Scientist: The target is a MerR family transcriptional regulator from Salipiger.

Target sequence: MRIAEFARATGFPVDTLRYYEKIGLIDPPLRDSAGHRVYGDAELRWAEFLHRLRTTGMSISEMLAYARARAEGDATAPERAEMLRQHRAEVAARVANLQECLSVLDTKIATYEAMMSDAKGPDHAAPDHRDQRGTRPQAAE

Starting antibody Fv, numbered sequentially along each chain: VH: EVTLKESGPALVKPTQTLTLTCTFSGFSLSTSKVNVGWIRQPPGKALEWLANIWWFGLKNYNPSLKNRLTISKDTSKNQVVLTMTNMDPVDTATYYCARIKGNRFDVWGQGTMVTVSS VL: DIQMTQSPSSLSASVGDRVTITCLASEDINNYLAWYQQKPGKAPKLLIYAASSLESGVPSRFSGSGSGTDYTLTISSLQPEDFATYYCQQSDYVLWTFGGGTKVEIK

Folding the sequences together gives this model.
């Protein structure tokens, strides 16, 4: 496939793919008789893997370190596994932070739902007179 | 507690080769999977990155200094070594080593001042 | 090659002030930005990594924000120990680069 189709298939902009070729993250592709870049299945699988690393927050410098180790063959498999383990740990930390944010949102939603129930209580006076002093602490926290 | 300490000459003459050693304490280069970098700071000026070394031996150099820099690791001595050839008075700076965690320098040495003059 | 433009180069502020320092990258650095604090005669100290993640042991008055090419360090209420020089640093590209620094001085 040609570079425009390859960009669509991998999710990378054309300029990004050219930059990745320049820095050695992607090997120079074969060229057809007109001099156009031609990409095959092996190039697609590698670029798809790079896209997953990039979208999960791996830097270009880390991806290049991984690619250089990969170019040395199976002997670097332990090092490459450790690089991915370290990356996974960084991703897991971001997921944990997002999960904490969800917990905070749940607490705030429950607070507002309790305030709605208090406003409907049998002894609730006109809300506008008591809300400044009789309401629960606000979520402005 | 992890600490790093730079050591080397305080004074170097122009054209000489500078060799700096970073020694780690409370942390093992042989068993740890972390990277190490060198940074310098001329007096009153900004920080400048020099080189990194990955735990598996991959090295990166500042391109403006690439032909003058060599970084290496001696895990038996728990040390990282930086060599800079053909020193010039403009290379006068404080030199730091730092541990790299992910993409950041999380632990720094105290720095060593290197003066290049006749 | 990524250039980091830090502004202002210096500022004067009083204890309790809100301080904002900006860092502009010449290319998108995808949140691979760290902030360091350096006091005279001392090594830099990491404050913020990944644009907005607070390093362990750093006071919560420090915060980082931004994306793409535009990043900001904020000190919500300046303390006496915060008078220092601050550096941003990108680590997305192979050549790691620092900003020129921002000196925060007492008014």
């Amino acid at each position: 496939m040609r570079i425009a189709e390859f960009a669509r298939a991998t999710g990378f902009p054309v300029d990004t793919l050219r930059y990745y070729e320049k820095i050695g993250l992607i090997d120079p592709p074969l060229r057809d008789s007109a001099g156009h870049r031609v990409y095959g299945d092996a190039e697609l699988r590698w670029a798809e893997f790079l896209h997953r690393l990039r979208t999960t927050g791996m830097s270009i410098s880390e991806m290049l370190a991984y690619a250089r180790a990969r170019a040395e063959g199976d002997a670097t498999a332990p090092e490459r596994a450790e690089m991915l383990r370290q990356h996974r740990a960084e991703v897991a930390a971001r997921v944990a932070n997002l999960q904490e944010c969800l917990s905070v949102l749940d607490t705030k939603i429950a607070t507002y739902e309790a305030m709605m129930s208090d406003a409907k209580g049998p002894d609730h006076a006109a809300p506008d007179h008591r809300d400044q002093r009789g309401t629960r602490p606000q979520a402005a926290e | 507690e992890v600490t790093l300490k730079e050591s080397g000459p305080a004074l170097v003459k122009p054209t000489q080769t500078l060799t700096l050693t970073c020694t780690f304490s409370g942390f093992s280069l042989s068993t740890s999977k972390v990277n190490v970098g060198w940074i310098r700071q001329p007096p009153g000026k900004a920080l400048e990155w020099l080189a990194n070394i990955w735990w598996f031996g991959l090295k990166n150099y500042n391109p403006s200094l690439k032909n003058r820099l060599t970084i290496s690791k001696d895990t038996s001595k728990n040390q990282v070594v930086l060599t800079m050839t053909n020193m010039d008075p403009v290379d006068t700076a404080t030199y730091y080593c730092a541990r790299i965690k992910g993409n950041r320098f999380d632990v720094w040495g105290q720095g060593t001042m290197v003066t290049v003059s006749s | 090659d990524i250039q980091m433009t830090q502004s202002p180069s210096s500022l004067s502020a009083s204890v309790g002030d809100r301080v904002t320092i900006t860092c502009l990258a010449s290319e998108d650095i995808n949140n691979y930005l760290a902030w360091y604090q350096q006091k005279p005669g001392k090594a830099p100290k990491l404050l913020i990594y990944a644009a907005s993640s607070l390093e362990s042991g750093v006071p919560s008055r420090f915060s980082g924000s931004g994306s793409g090419t535009d990043y900001t360090l904020t000190i919500s209420s300046l303390q006496p120990e915060d008078f220092a020089t601050y550096y941003c640093q990108q680590s997305d590209y192979v050549l790691w680069t620092f900003g020129g620094g921002t000196k925060v001085e007492i008014k």

Colleague: All the structures and outcomes here are computational predictions about the interface, not measurements.

Scientist: The first step combines heavy-chain N103Y with light-chain W96T. What happens?

Colleague: N103 hydrogen-bonds to target S59 and E62, while W96 only grazes target S61. The pair is predicted to impair binding severely. The variant has no reliable placement on the target, so its contacts are unknown. Tyrosine may be too bulky for the asparagine's polar site, but either mutation could be responsible.

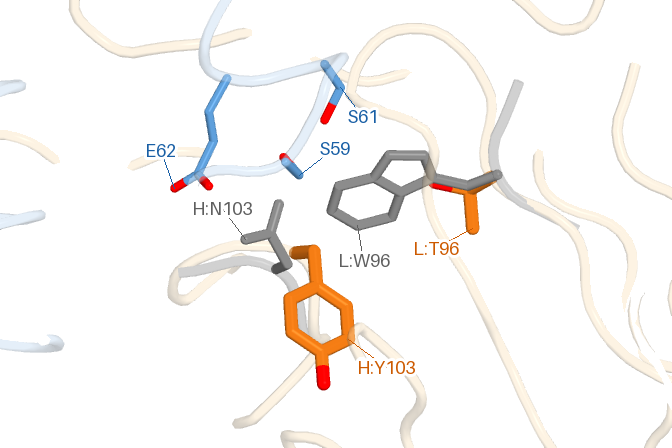
Heavy-chain N103Y and light-chain W96T, with old side chains gray, new ones orange, and target S59, S61 and E62 blue. Only one of the repeated predictions is pictured each time, with dashes for its possible hydrogen bonds; the description keeps to bonds found in a majority of the models.

Scientist: What about light-chain D92Y alone?

Colleague: D92 forms a salt bridge with target R54, rests against target I60, and hydrogen-bonds to the backbone of I60 and S61. Tyrosine gives a far poorer predicted binder, with no dependable pose. Removing the negative charge beside the arginine is a likely cause.

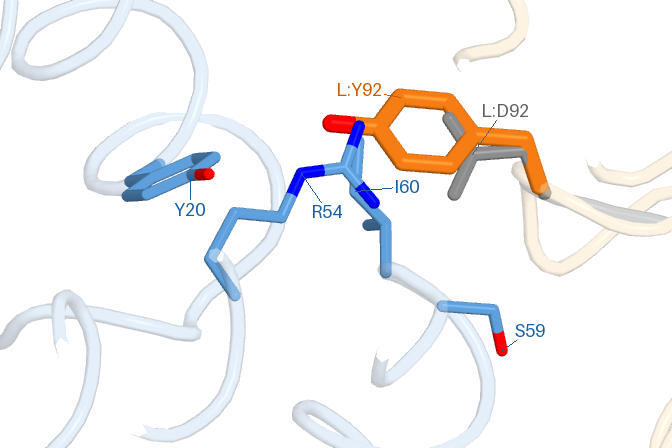
Light-chain D92Y with target Y20, R54, S59 and I60.

Scientist: And heavy-chain N35R?

Colleague: N35 has no consistent contact with the target. The mutation is predicted to improve binding greatly, and this variant becomes the working design. The arginine only brushes target E62, but heavy-chain W54 now meets target M83, and heavy-chain W55 hydrogen-bonds to target E79. A positive charge near E62 may help, as may better seating of the tryptophans.

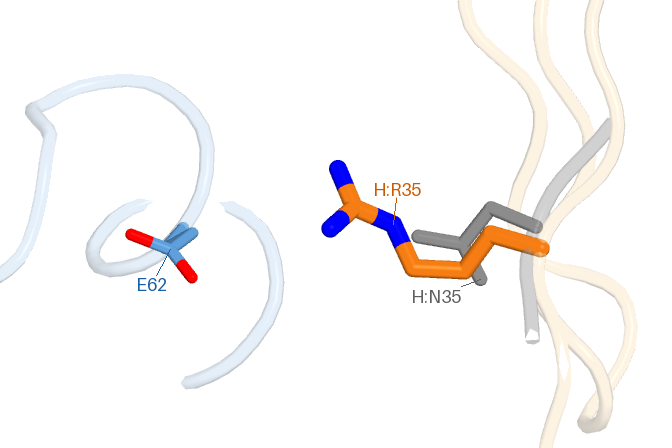
Heavy-chain N35R beside target E62.

Scientist: How do heavy-chain L58V, G102S and N103S fare together?

Colleague: L58 lies against target A65 and R68, G102 skims target E62, and N103 bonds to target S59 and E62. Predicted binding is much poorer. V58 keeps its neighbors and adds target A69, S102 grazes target E62 and E90, and S103 barely reaches E62.

New contacts appear elsewhere, including a salt bridge from heavy-chain R35 to E62. However, heavy-chain R104 loses its bridge to E90, heavy-chain W55 its bond to target E79, and light-chain V94 its contact with target S61. Together with the missing N103 bonds, these losses probably outweigh the gains.

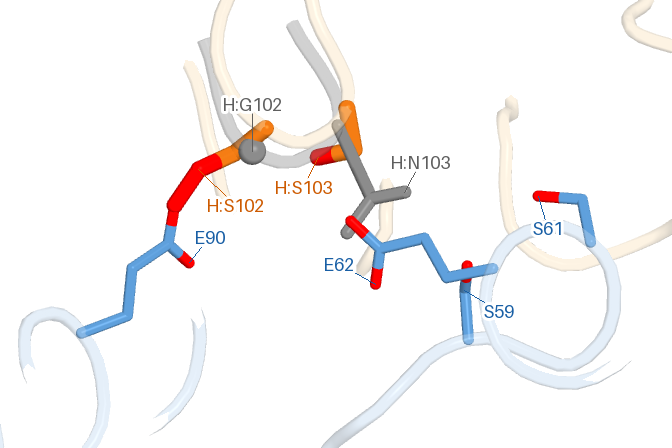
Heavy-chain N103S and G102S with target S59, S61, E62 and E90.

Scientist: What does light-chain D92Y do with heavy-chain R35 in place?

Colleague: Here D92 still pairs with target R54 and bonds to the backbone of target I60 and S61. Again the mutation is predicted to impair binding sharply, leaving no trustworthy pose. R35 apparently cannot make up for the missing acid.

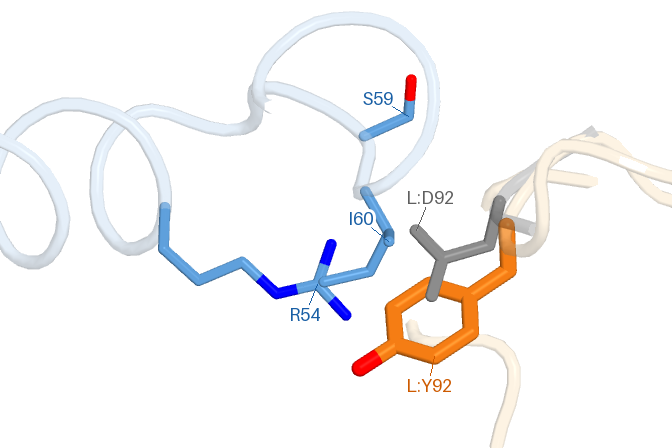
Light-chain D92Y near target R54, S59 and I60.

Scientist: Next come heavy-chain W54I and N103L, with light-chain Y32I.

Colleague: W54 covers target E62, A65 and M83, and N103 bonds to target S59 and E62. Y32 lies along target G57, M58 and S59, hydrogen-bonding to the backbone of the first two. This is a much poorer predicted binder, and its contacts cannot be assigned. Losing two aromatic rings and an amide may cost both packing and hydrogen bonds, though no single mutation can be blamed.

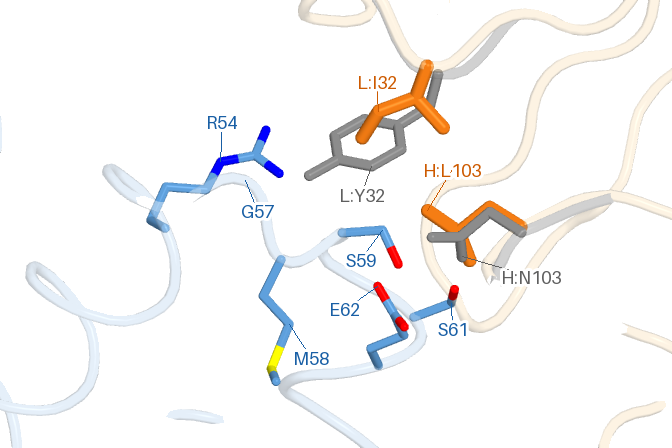
Light-chain Y32I and heavy-chain N103L with target G57, M58, S59 and E62.

Scientist: What about light-chain S91T, D92L and Y93L?

Colleague: S91 lightly touches target S59 and S61, D92 holds target R54 and the nearby backbone, and Y93 leans on target Y19. The trio is predicted to impair binding heavily, and no clear pose emerges. Leucine cannot form the salt bridge, which fits the D92Y results, but its neighbors may contribute too.

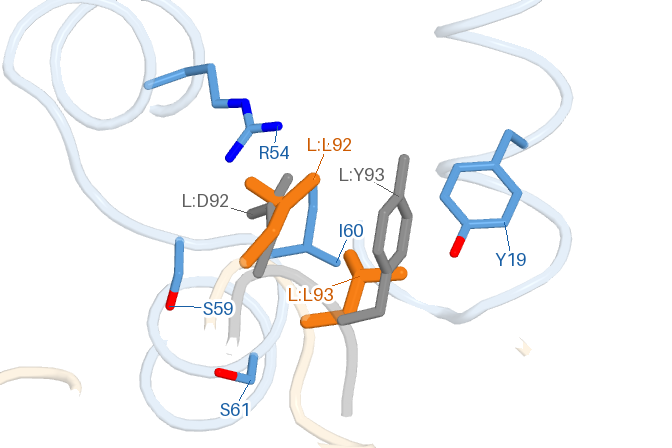
Light-chain D92L and Y93L with target Y19, R54, S59, I60 and S61.

Scientist: And heavy-chain K33Y and N103F, plus light-chain N30W?

Colleague: K33 contacts target E82 and makes a backbone hydrogen bond with target Q86. N103 bonds to target S59 and E62, and N30 sits against target R54. The result is a far poorer predicted binder whose placement is uncertain. Three large rings may crowd the interface, and phenylalanine cannot supply the asparagine's side-chain hydrogen bonds.

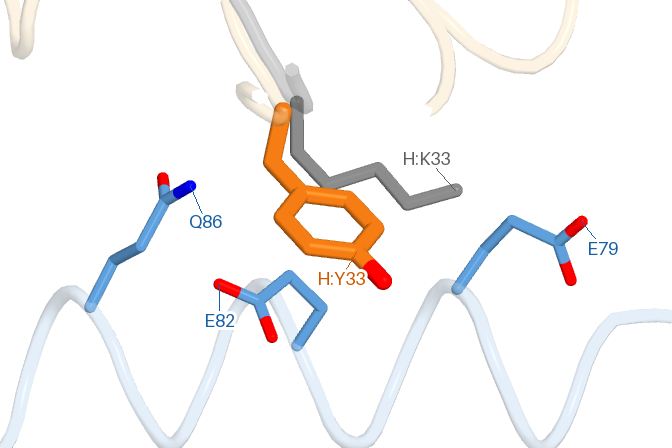
Heavy-chain K33Y with target E79, E82 and Q86.

Scientist: What follows from heavy-chain F56R and R104E?

Colleague: F56 nestles among target A69, E79 and M83, while R104 forms a salt bridge with target E90. These mutations are predicted to impair binding greatly. There is no reliable pose to inspect, but E104 would plausibly repel E90, and arginine may suit the partly nonpolar F56 site badly.

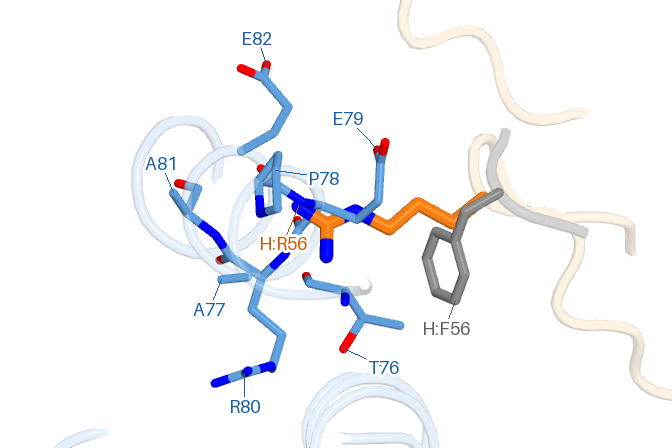
Heavy-chain F56R beside target residues T76 through E82.

Scientist: How about heavy-chain N60D with light-chain N30G and Y32F?

Colleague: N60 just reaches target R68, N30 rests on target R54, and Y32 bonds to the backbone of target G57 and M58. This variant is a better predicted binder, so all three mutations enter the working design. D60 forms a salt bridge with R68, G30 has no steady contact, and F32 keeps the ring's packing without its hydrogen bonds. The new charge pair is a plausible source of the gain, although this step does not isolate it.

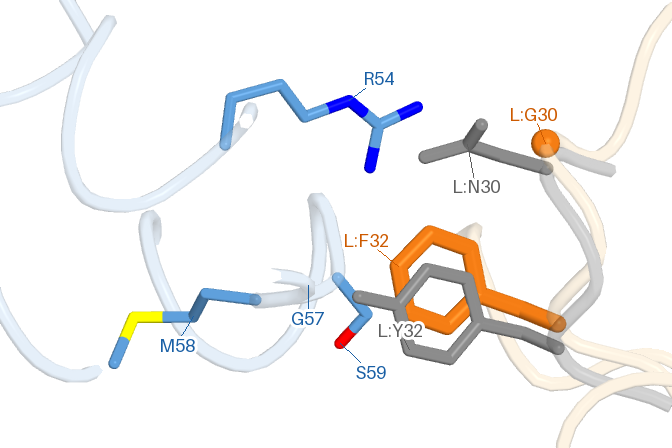
Light-chain Y32F and N30G with target R54, G57, M58 and S59.

Scientist: What does heavy-chain G102A do?

Colleague: G102 makes only glancing contact with target E62. Predicted binding is essentially unchanged, and the working design keeps glycine. Alanine settles against target E90, so a methyl group seems to fit without adding much.

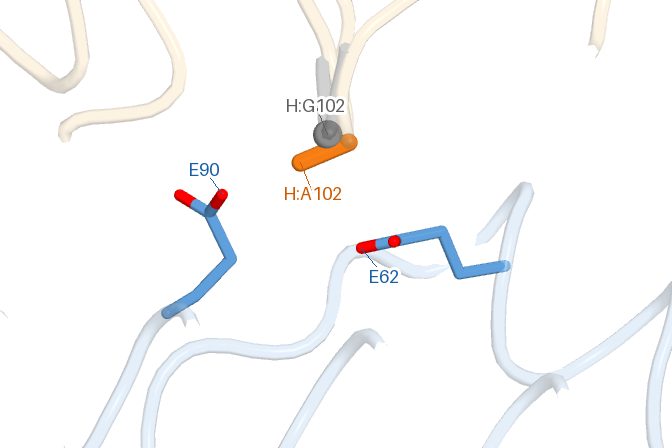
Heavy-chain G102A with target E62 and E90.

Scientist: And light-chain F32Y together with D92Y?

Colleague: F32 lies along target G57 to S59, while D92 engages target R54, I60 and S61. The combination is a much poorer predicted binder. Y32 regains hydrogen bonds to the target backbone. Y92 touches S59 and I60 and keeps the backbone-to-backbone bonds with I60 and S61, but the salt bridge is gone. This suggests that those contacts cannot substitute for the charge pair.

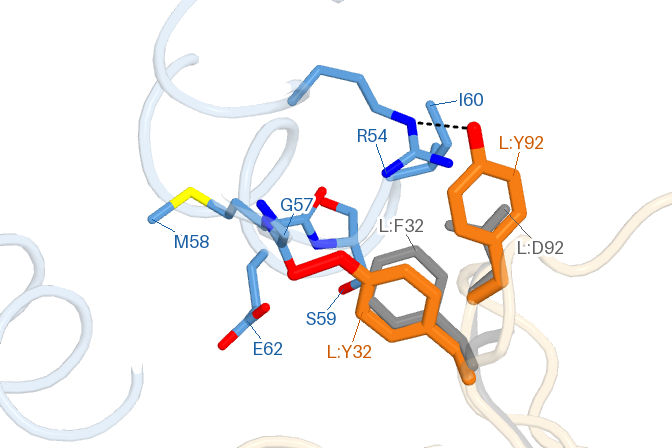
Light-chain D92Y and F32Y with target R54, G57 through I60, and E62.

Scientist: What about light-chain F32I and D92E?

Colleague: Again F32 starts against target G57 to S59, and D92 against target R54, I60 and S61. This pair is predicted to improve binding, and both mutations are carried forward. E92 retains the salt bridge and backbone bonds, while I32 touches only S59. Light-chain Y93 gains contact with I60, and heavy-chain W54 loses contact with target E62. Keeping the acid probably preserves the anchor, but the contacts do not clearly explain the gain.

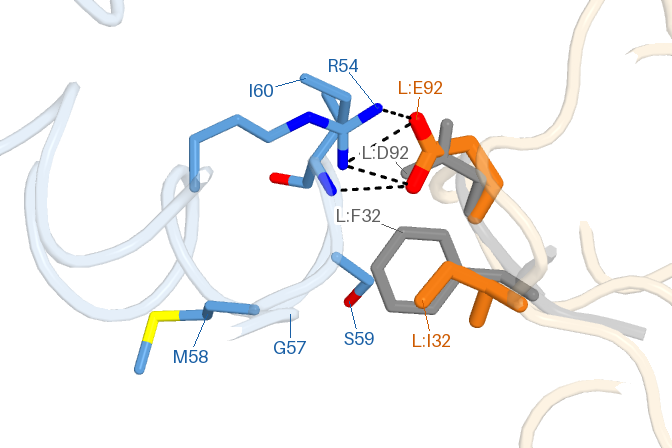
Light-chain D92E and F32I with target R54 and G57 through I60.

Scientist: And heavy-chain F56T?

Colleague: F56 fits against target A69, E79 and M83. Threonine is predicted to impair binding severely. It touches only E79, and heavy-chain W55 loses its hydrogen bond to that residue. The small side chain probably cannot cover the nonpolar patch or support the adjacent tryptophan.

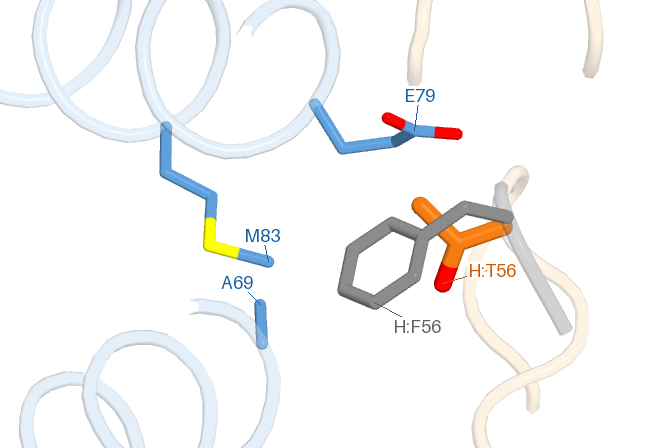
Heavy-chain F56T with target A69, E79 and M83.

Scientist: Which design comes out best overall?

Colleague: The one carrying heavy-chain N35R and N60D with light-chain N30G, Y32I and D92E. It is a far better predicted binder than the start, with a confidently modelled interface.

Its sequence is: VH: EVTLKESGPALVKPTQTLTLTCTFSGFSLSTSKVRVGWIRQPPGKALEWLANIWWFGLKDYNPSLKNRLTISKDTSKNQVVLTMTNMDPVDTATYYCARIKGNRFDVWGQGTMVTVSS VL: DIQMTQSPSSLSASVGDRVTITCLASEDIGNILAWYQQKPGKAPKLLIYAASSLESGVPSRFSGSGSGTDYTLTISSLQPEDFATYYCQQSEYVLWTFGGGTKVEIK

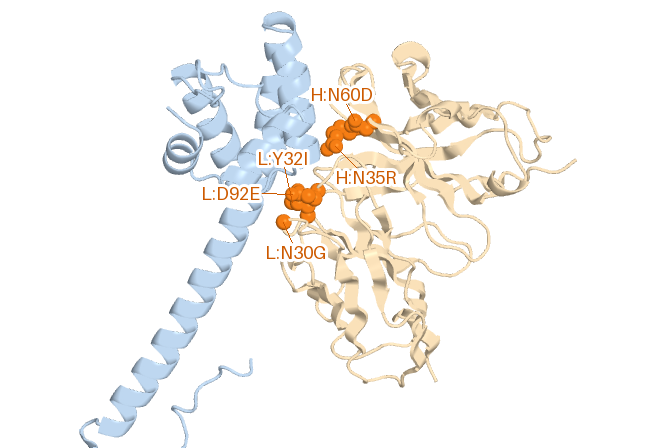
The final complex, with the target pale blue, the binder pale orange, and side chains that differ from the start as orange spheres.

Scientist: So what does this target want from a binder?

Colleague: The predictions favor complementary charges around an aromatic patch. The clearest preferences are an acid at light-chain 92 facing target R54, arginine at heavy-chain 35 near target E62, and phenylalanine at heavy-chain 56 over target A69 and M83, alongside heavy-chain W54 and W55.

They also favor heavy-chain D60 opposite target R68, heavy-chain R104 opposite target E90, and heavy-chain N103 bonding to target S59 and E62, though that evidence comes from combined mutations. Light-chain 32 appears more flexible, accommodating tyrosine, phenylalanine or isoleucine in suitable company, and heavy-chain 102 accepts glycine or alanine.

For predicted binding, the things to avoid are an uncharged residue at light-chain 92, a small polar one at heavy-chain 56, and probably replacing heavy-chain N103 or reversing the charge of heavy-chain R104.